Scientist: The target is a cupin-superfamily mannose-6-phosphate isomerase from Thiohalomonas denitrificans, possibly just one domain of it: MRTYTIMPENGFHVLGKSDRSEAATMVLEAGETTGGADNRHSGSDQWLYVLQGSGEATVGDASVGLTPGMLLLIEAGETHQVSASPDGPLQTLNFYAPPAY

The starting binder is a nanobody: QVQLVESGGGLVQSGDSLRLSCTASGRTNSIVIVGWYRQAPGKRRELVADIYSDGSTDYADSVKGRFTISRDNTKDTVYLQMNSLKPEDTAVYYCNAEDGFSEEDYWGKGTQVTVSS

Where do they meet?

Colleague: The structures and outcomes here are all computed, not measured, and numbering is sequential along each chain. The site takes in the target's Asn10 to Val14, Met26 to Glu29, and loop residues including Glu32, Gly35, Asn39 and Tyr101. The binder's Arg27 pairs with target Glu32, its Phe101 lies against Gly11, Phe12, Met26 and Leu28, and its Val32, Ile33 and Tyr52 gather around target Tyr101.

Scientist: Does p.Gly100Trp, in CDR3, impair binding?

Colleague: Yes, severely, by prediction. The glycine's backbone hydrogen-bonds to target Tyr101, whereas tryptophan yields no reliable pose. There may be no room for its rings.

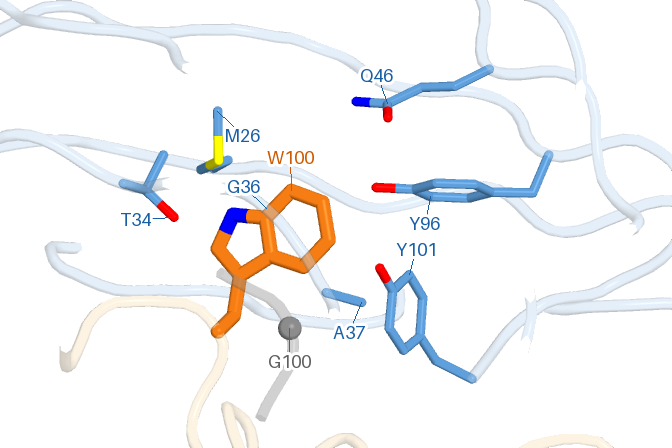
The p.Gly100Trp change near target Met26, Tyr96 and Tyr101, with the old side chain gray, the new one orange and target residues blue. Each close-up shows one of several predicted models, with close polar atoms joined by dashes; only those that persist from model to model count as bonds in the text.

Scientist: I'm thinking about p.Ser53Ile in CDR2. Worth it?

Colleague: Probably not; binding is predicted to fall sharply. Serine grazes target Val14, and with isoleucine the complex cannot be placed with confidence. A branched, nonpolar group may fit badly along this strand.

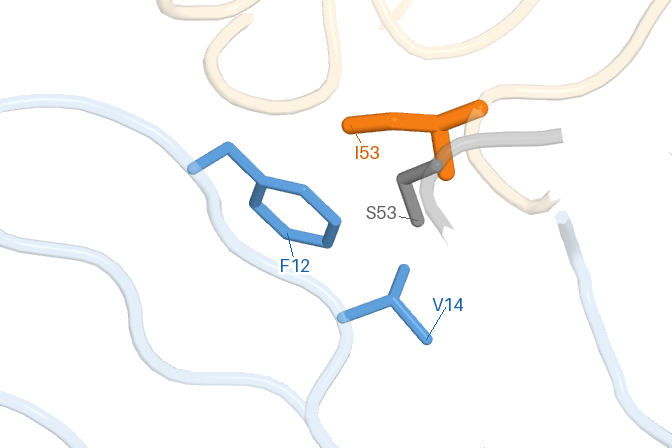
The p.Ser53Ile change with target Phe12 and Val14.

Scientist: Does p.Ser102Phe, in CDR3, enhance binding?

Colleague: No, predicted binding is essentially unaltered. Serine brushes target Gly35, Asn39 and Tyr101, and the ring only skims Glu32 to Gly35. Contacts elsewhere are reshuffled for no net benefit.

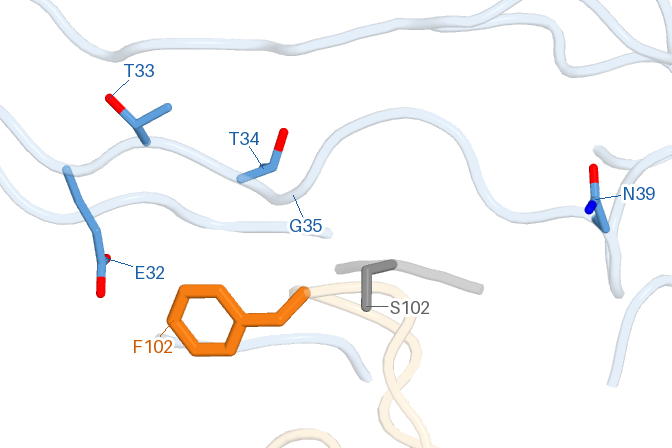
The p.Ser102Phe change with target Glu32 to Gly35 and Asn39.

Scientist: Does p.Gly100Tyr impair binding?

Colleague: Yes, the predicted loss is large. As with tryptophan, no trustworthy pose emerges, again suggesting little space where glycine meets target Tyr101.

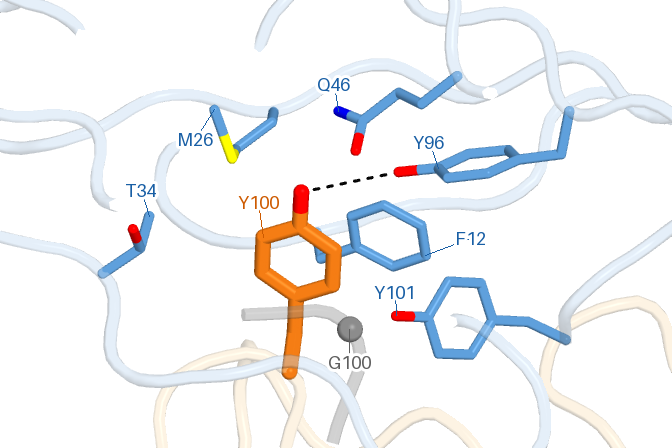
The p.Gly100Tyr change with target Phe12, Met26, Tyr96 and Tyr101.

Scientist: Is p.Tyr52Phe, in CDR2, worth a round?

Colleague: Not for binding; no real difference is expected. Either ring rests against target Tyr101, so the hydroxyl seems dispensable.

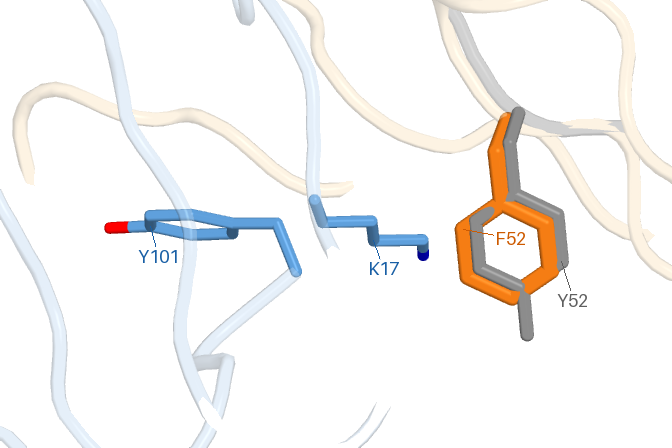
The p.Tyr52Phe change with target Lys17 and Tyr101.

Scientist: Does p.Phe101Ile, in CDR3, enhance binding?

Colleague: Yes, it is predicted to, and it becomes the running best. Isoleucine keeps the contacts with target Gly11, Phe12, Met26 and Leu28 and the backbone bond to Gly35, and adds Thr34. Binder Ser30 and Ser53 also settle against Phe12 and Val14, respectively, although backbone bonds to Asn39 and Tyr101 go. The smaller hydrocarbon may seat better in this greasy patch.

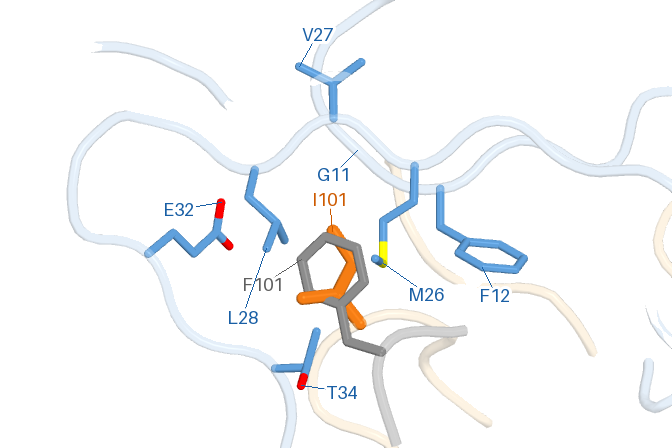
The p.Phe101Ile change with target Gly11, Phe12, Met26, Leu28 and Thr34.

Scientist: With Ile101 in place, does p.Tyr52Phe impair binding?

Colleague: No, predicted binding is left intact. The ring still meets target Tyr101 with or without its hydroxyl, and the running best keeps tyrosine.

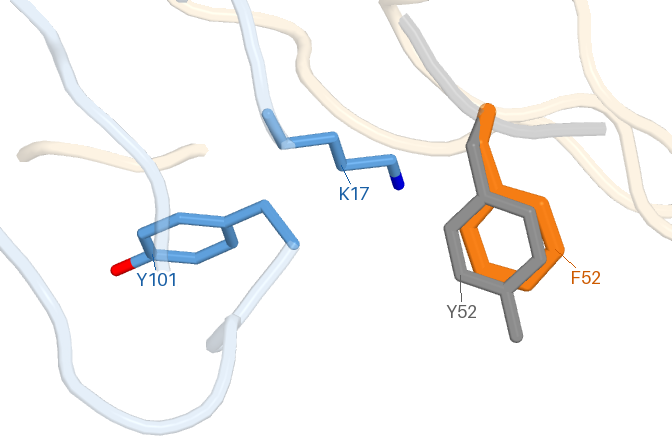
The p.Tyr52Phe change on the Ile101 binder, with target Lys17 and Tyr101.

Scientist: Would p.Val32Phe, in CDR1, be worthwhile?

Colleague: Probably not; a steep drop in binding is predicted. Valine nestles against target Phe12 and Tyr101, while phenylalanine leaves no credible pose. Those target rings likely leave space only for something compact.

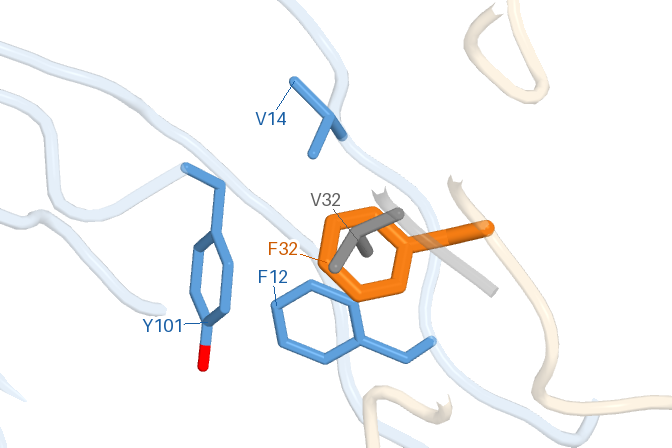
The p.Val32Phe change with target Phe12, Val14 and Tyr101.

Scientist: Does p.Asn29Tyr, in CDR1, enhance binding?

Colleague: No, it reduces predicted binding. Asparagine hydrogen-bonds to the backbone of target Asn10, and its own backbone pairs with that of Phe12. Tyrosine lies against Asn10 and Gly11 and bonds to Glu29, but gives up the original bonds, apparently a poor trade.

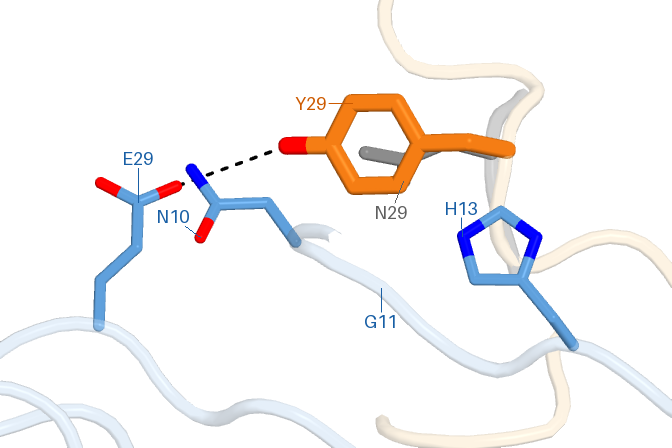
The p.Asn29Tyr change with target Asn10, Gly11, His13 and Glu29.

Scientist: Does p.Ser53Gln impair binding?

Colleague: No, it improves predicted binding and joins Ile101 in the running best. Serine only leans on target Val14; glutamine keeps that contact and hydrogen-bonds to the backbone of Phe12 and Val14. Its flexible arm and amide tip seem suited to an exposed strand edge, where isoleucine has no such bonds to offer. Elsewhere, binder Arg27 gains a salt bridge to Glu29, and binder Ser30 loses its hold on Phe12.

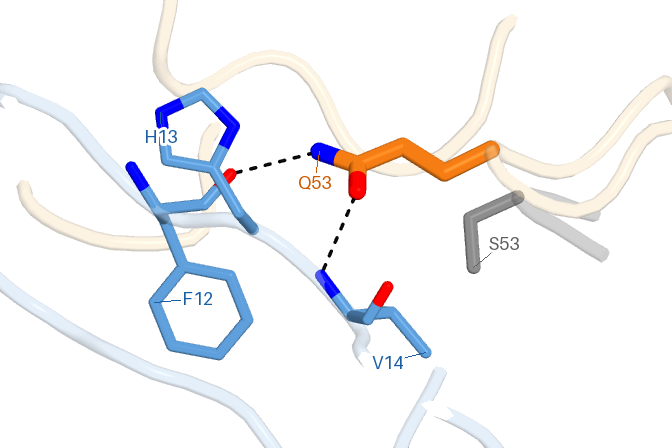
The p.Ser53Gln change with target Phe12, His13 and Val14.

Scientist: What about p.Ser30Asn in CDR1? Worth it?

Colleague: Probably not; predicted binding falls a long way. Both residues just graze target Gly11 and Phe12, asparagine also brushes Glu32, and neighbouring binder Asn29 slips off Gly11. These small shifts don't explain so large a loss.

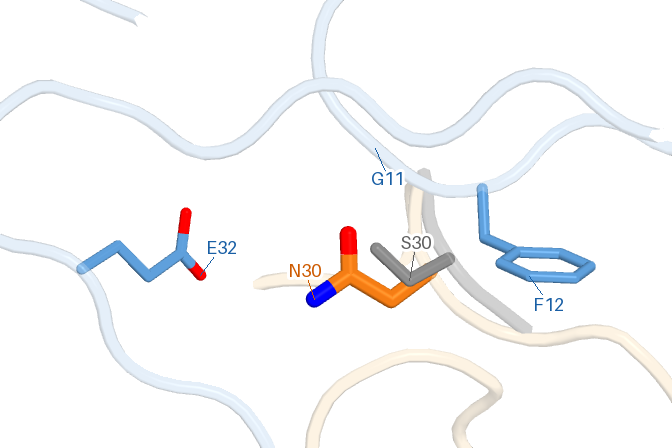
The p.Ser30Asn change with target Gly11, Phe12 and Glu32.

Scientist: Does p.Gly100Phe enhance binding?

Colleague: No, it greatly reduces predicted binding. Glycine now sits lightly against target Phe12 and Tyr101, and this ring, like the others, leaves the pose uncertain.

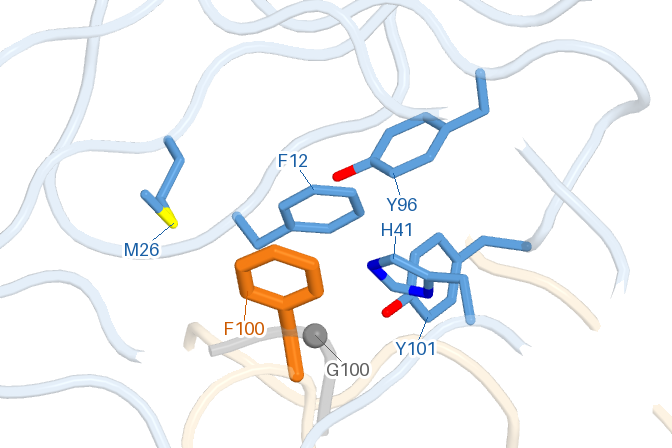
The p.Gly100Phe change with target Phe12, Met26, Tyr96 and Tyr101.

Scientist: Does p.Arg27Lys, in CDR1, impair binding?

Colleague: No, binding is expected to hold about level. Lysine preserves the salt bridges to target Glu29 and Glu32, so the positive charge appears to be what matters. Arginine stays.

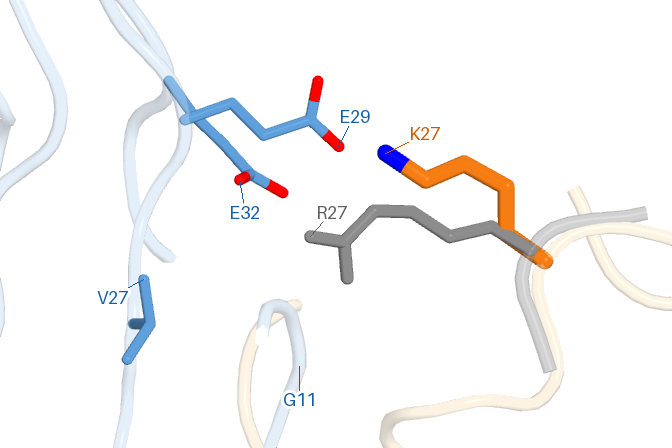
The p.Arg27Lys change with target Glu29 and Glu32.

Scientist: Is p.Gly100Val worth trying?

Colleague: Probably not; binding is predicted to fall, though less than with the aromatics. Valine presses on target Phe12 and Tyr101, which glycine only brushes, and extra contacts appear elsewhere. Even so, the loop may need glycine's small size or backbone freedom.

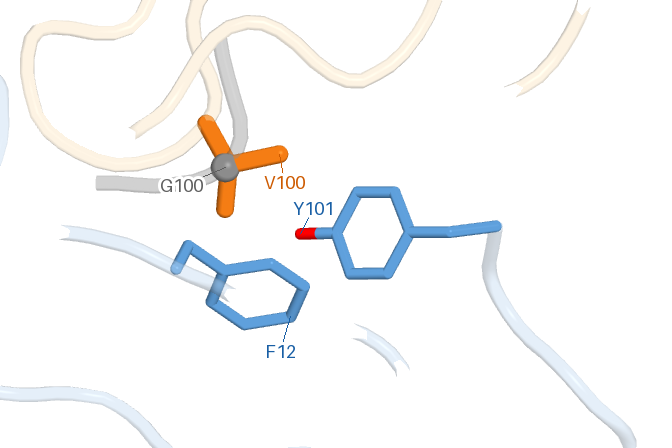
The p.Gly100Val change with target Phe12 and Tyr101.

Scientist: Does p.Ser30Tyr enhance binding?

Colleague: No, predicted binding declines. Tyrosine goes well beyond serine's light touch, covering target Gly11, Phe12 and Leu28 and bonding to Glu32 and the Val27 backbone. Other bonds form too, but binder Arg27 loses Glu29, Asn29 loses its bond to Asn10, and Gln53 eases off Val14. Enlarging position 30 may unsettle its neighbours, with Asn29 affected in both variants.

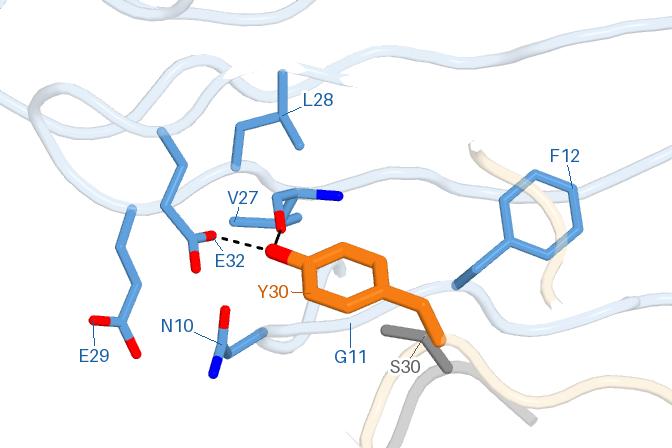
The p.Ser30Tyr change with target Gly11, Phe12, Val27, Leu28 and Glu32.

Scientist: Does p.Ser56Gly, in CDR2, impair binding?

Colleague: No, predicted binding stays much the same. Serine hardly reaches target Lys17 and glycine makes no lasting contact, so the position looks peripheral. Serine stays.

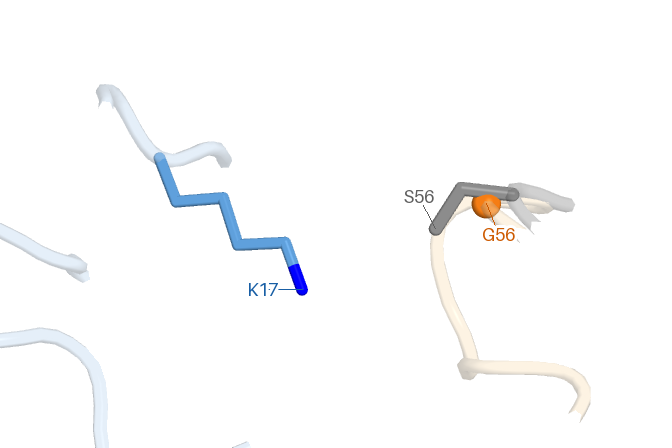
The p.Ser56Gly change with target Lys17.

Scientist: I'm considering p.Ile101His. Worth it?

Colleague: Probably not; weaker binding is predicted. Histidine still meets target Gly11, Met26, Leu28 and Thr34, but loses Phe12 and the backbone bond to Gly35. Binder Asp54 also loses a salt bridge to Lys17. A polar ring probably suits this hydrophobic patch less well.

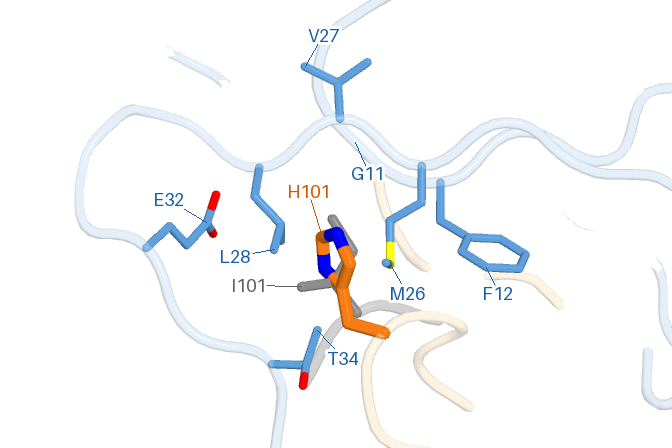
The p.Ile101His change with target Phe12, Met26, Leu28 and Thr34.

Scientist: Does p.Asn29Ile enhance binding?

Colleague: No, it lowers predicted binding. Isoleucine keeps the backbone pairing with target Phe12 and lies against Asn10 and Gly11, but lacks the hydrogen bond to the Asn10 backbone. Tyrosine loses that too, which points to the amide as the valuable part.

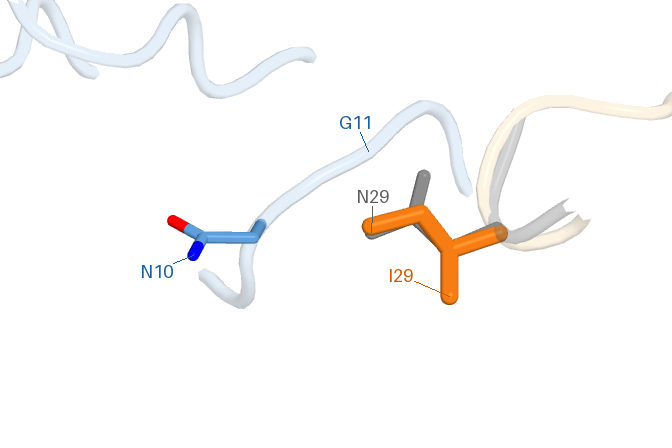
The p.Asn29Ile change with target Asn10 and Gly11.

Scientist: Does p.Asp99Ser, in CDR3, impair binding?

Colleague: No, it improves predicted binding and is kept. Aspartate has no steady target contact and serine merely brushes Tyr101, so the effect is probably indirect. Binder Arg27 gains hydrogen bonds to Asn10 and the Val27 backbone and lies against Glu29, while Gln53 eases off Val14 and Asp54 loses Lys17. Removing a negative charge might help at a site with acidic residues, but the contacts don't establish that.

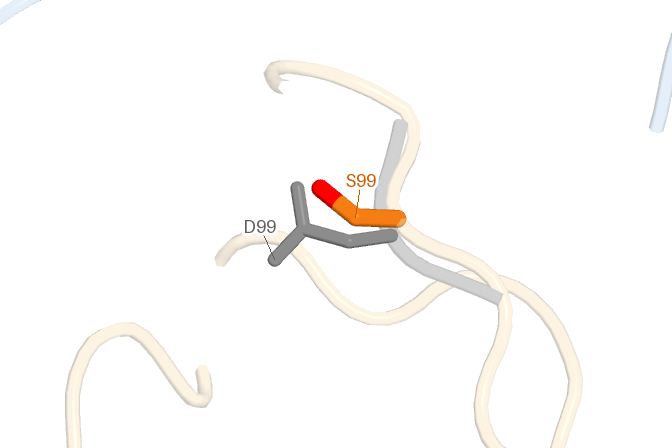
The p.Asp99Ser change, with no target residue close enough to be drawn.

Scientist: Which design comes out best overall?

Colleague: The one carrying p.Ser53Gln/p.Asp99Ser/p.Phe101Ile, with a confidently modelled interface and far better predicted binding than the start: QVQLVESGGGLVQSGDSLRLSCTASGRTNSIVIVGWYRQAPGKRRELVADIYQDGSTDYADSVKGRFTISRDNTKDTVYLQMNSLKPEDTAVYYCNAESGISEEDYWGKGTQVTVSS

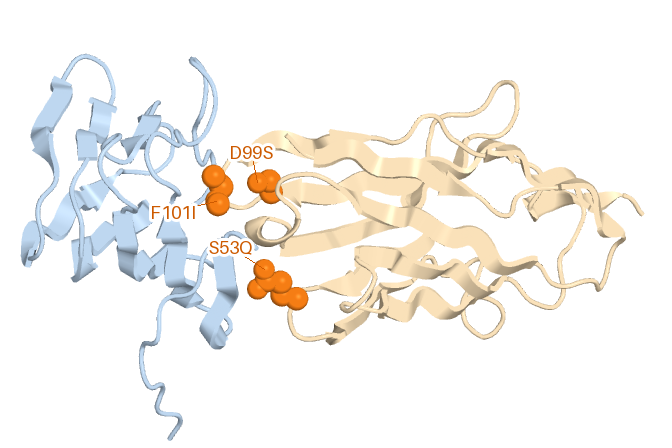
The whole final complex, with the target pale blue, the binder pale orange and the side chains that differ from the start as orange spheres.

Scientist: So what does this target want from a binder?

Colleague: The predictions favor a hydrophobic anchor with polar bonds around it. At binder position 101, isoleucine suits the patch formed by target Phe12, Met26 and Leu28 better than phenylalanine or histidine. The amides of binder Asn29 and Gln53 bond to the target backbone between Asn10 and Val14, and a positive charge at 27 meets Glu29 and Glu32. Target Tyr101 is met by a compact Val32, by Ile33 and by either tyrosine or phenylalanine at 52. Binder Glu103 adds hydrogen bonds to Asn39, His41 and His80, though its role is untested, and serine is preferred to aspartate at 99.

The predictions argue against replacing binder Gly100, especially with a ring, against enlarging Ser30 or Val32, and against hydrophobic replacements at 29 or 53. Extra contacts alone are no guide here, particularly when they displace existing hydrogen bonds to the target's backbone.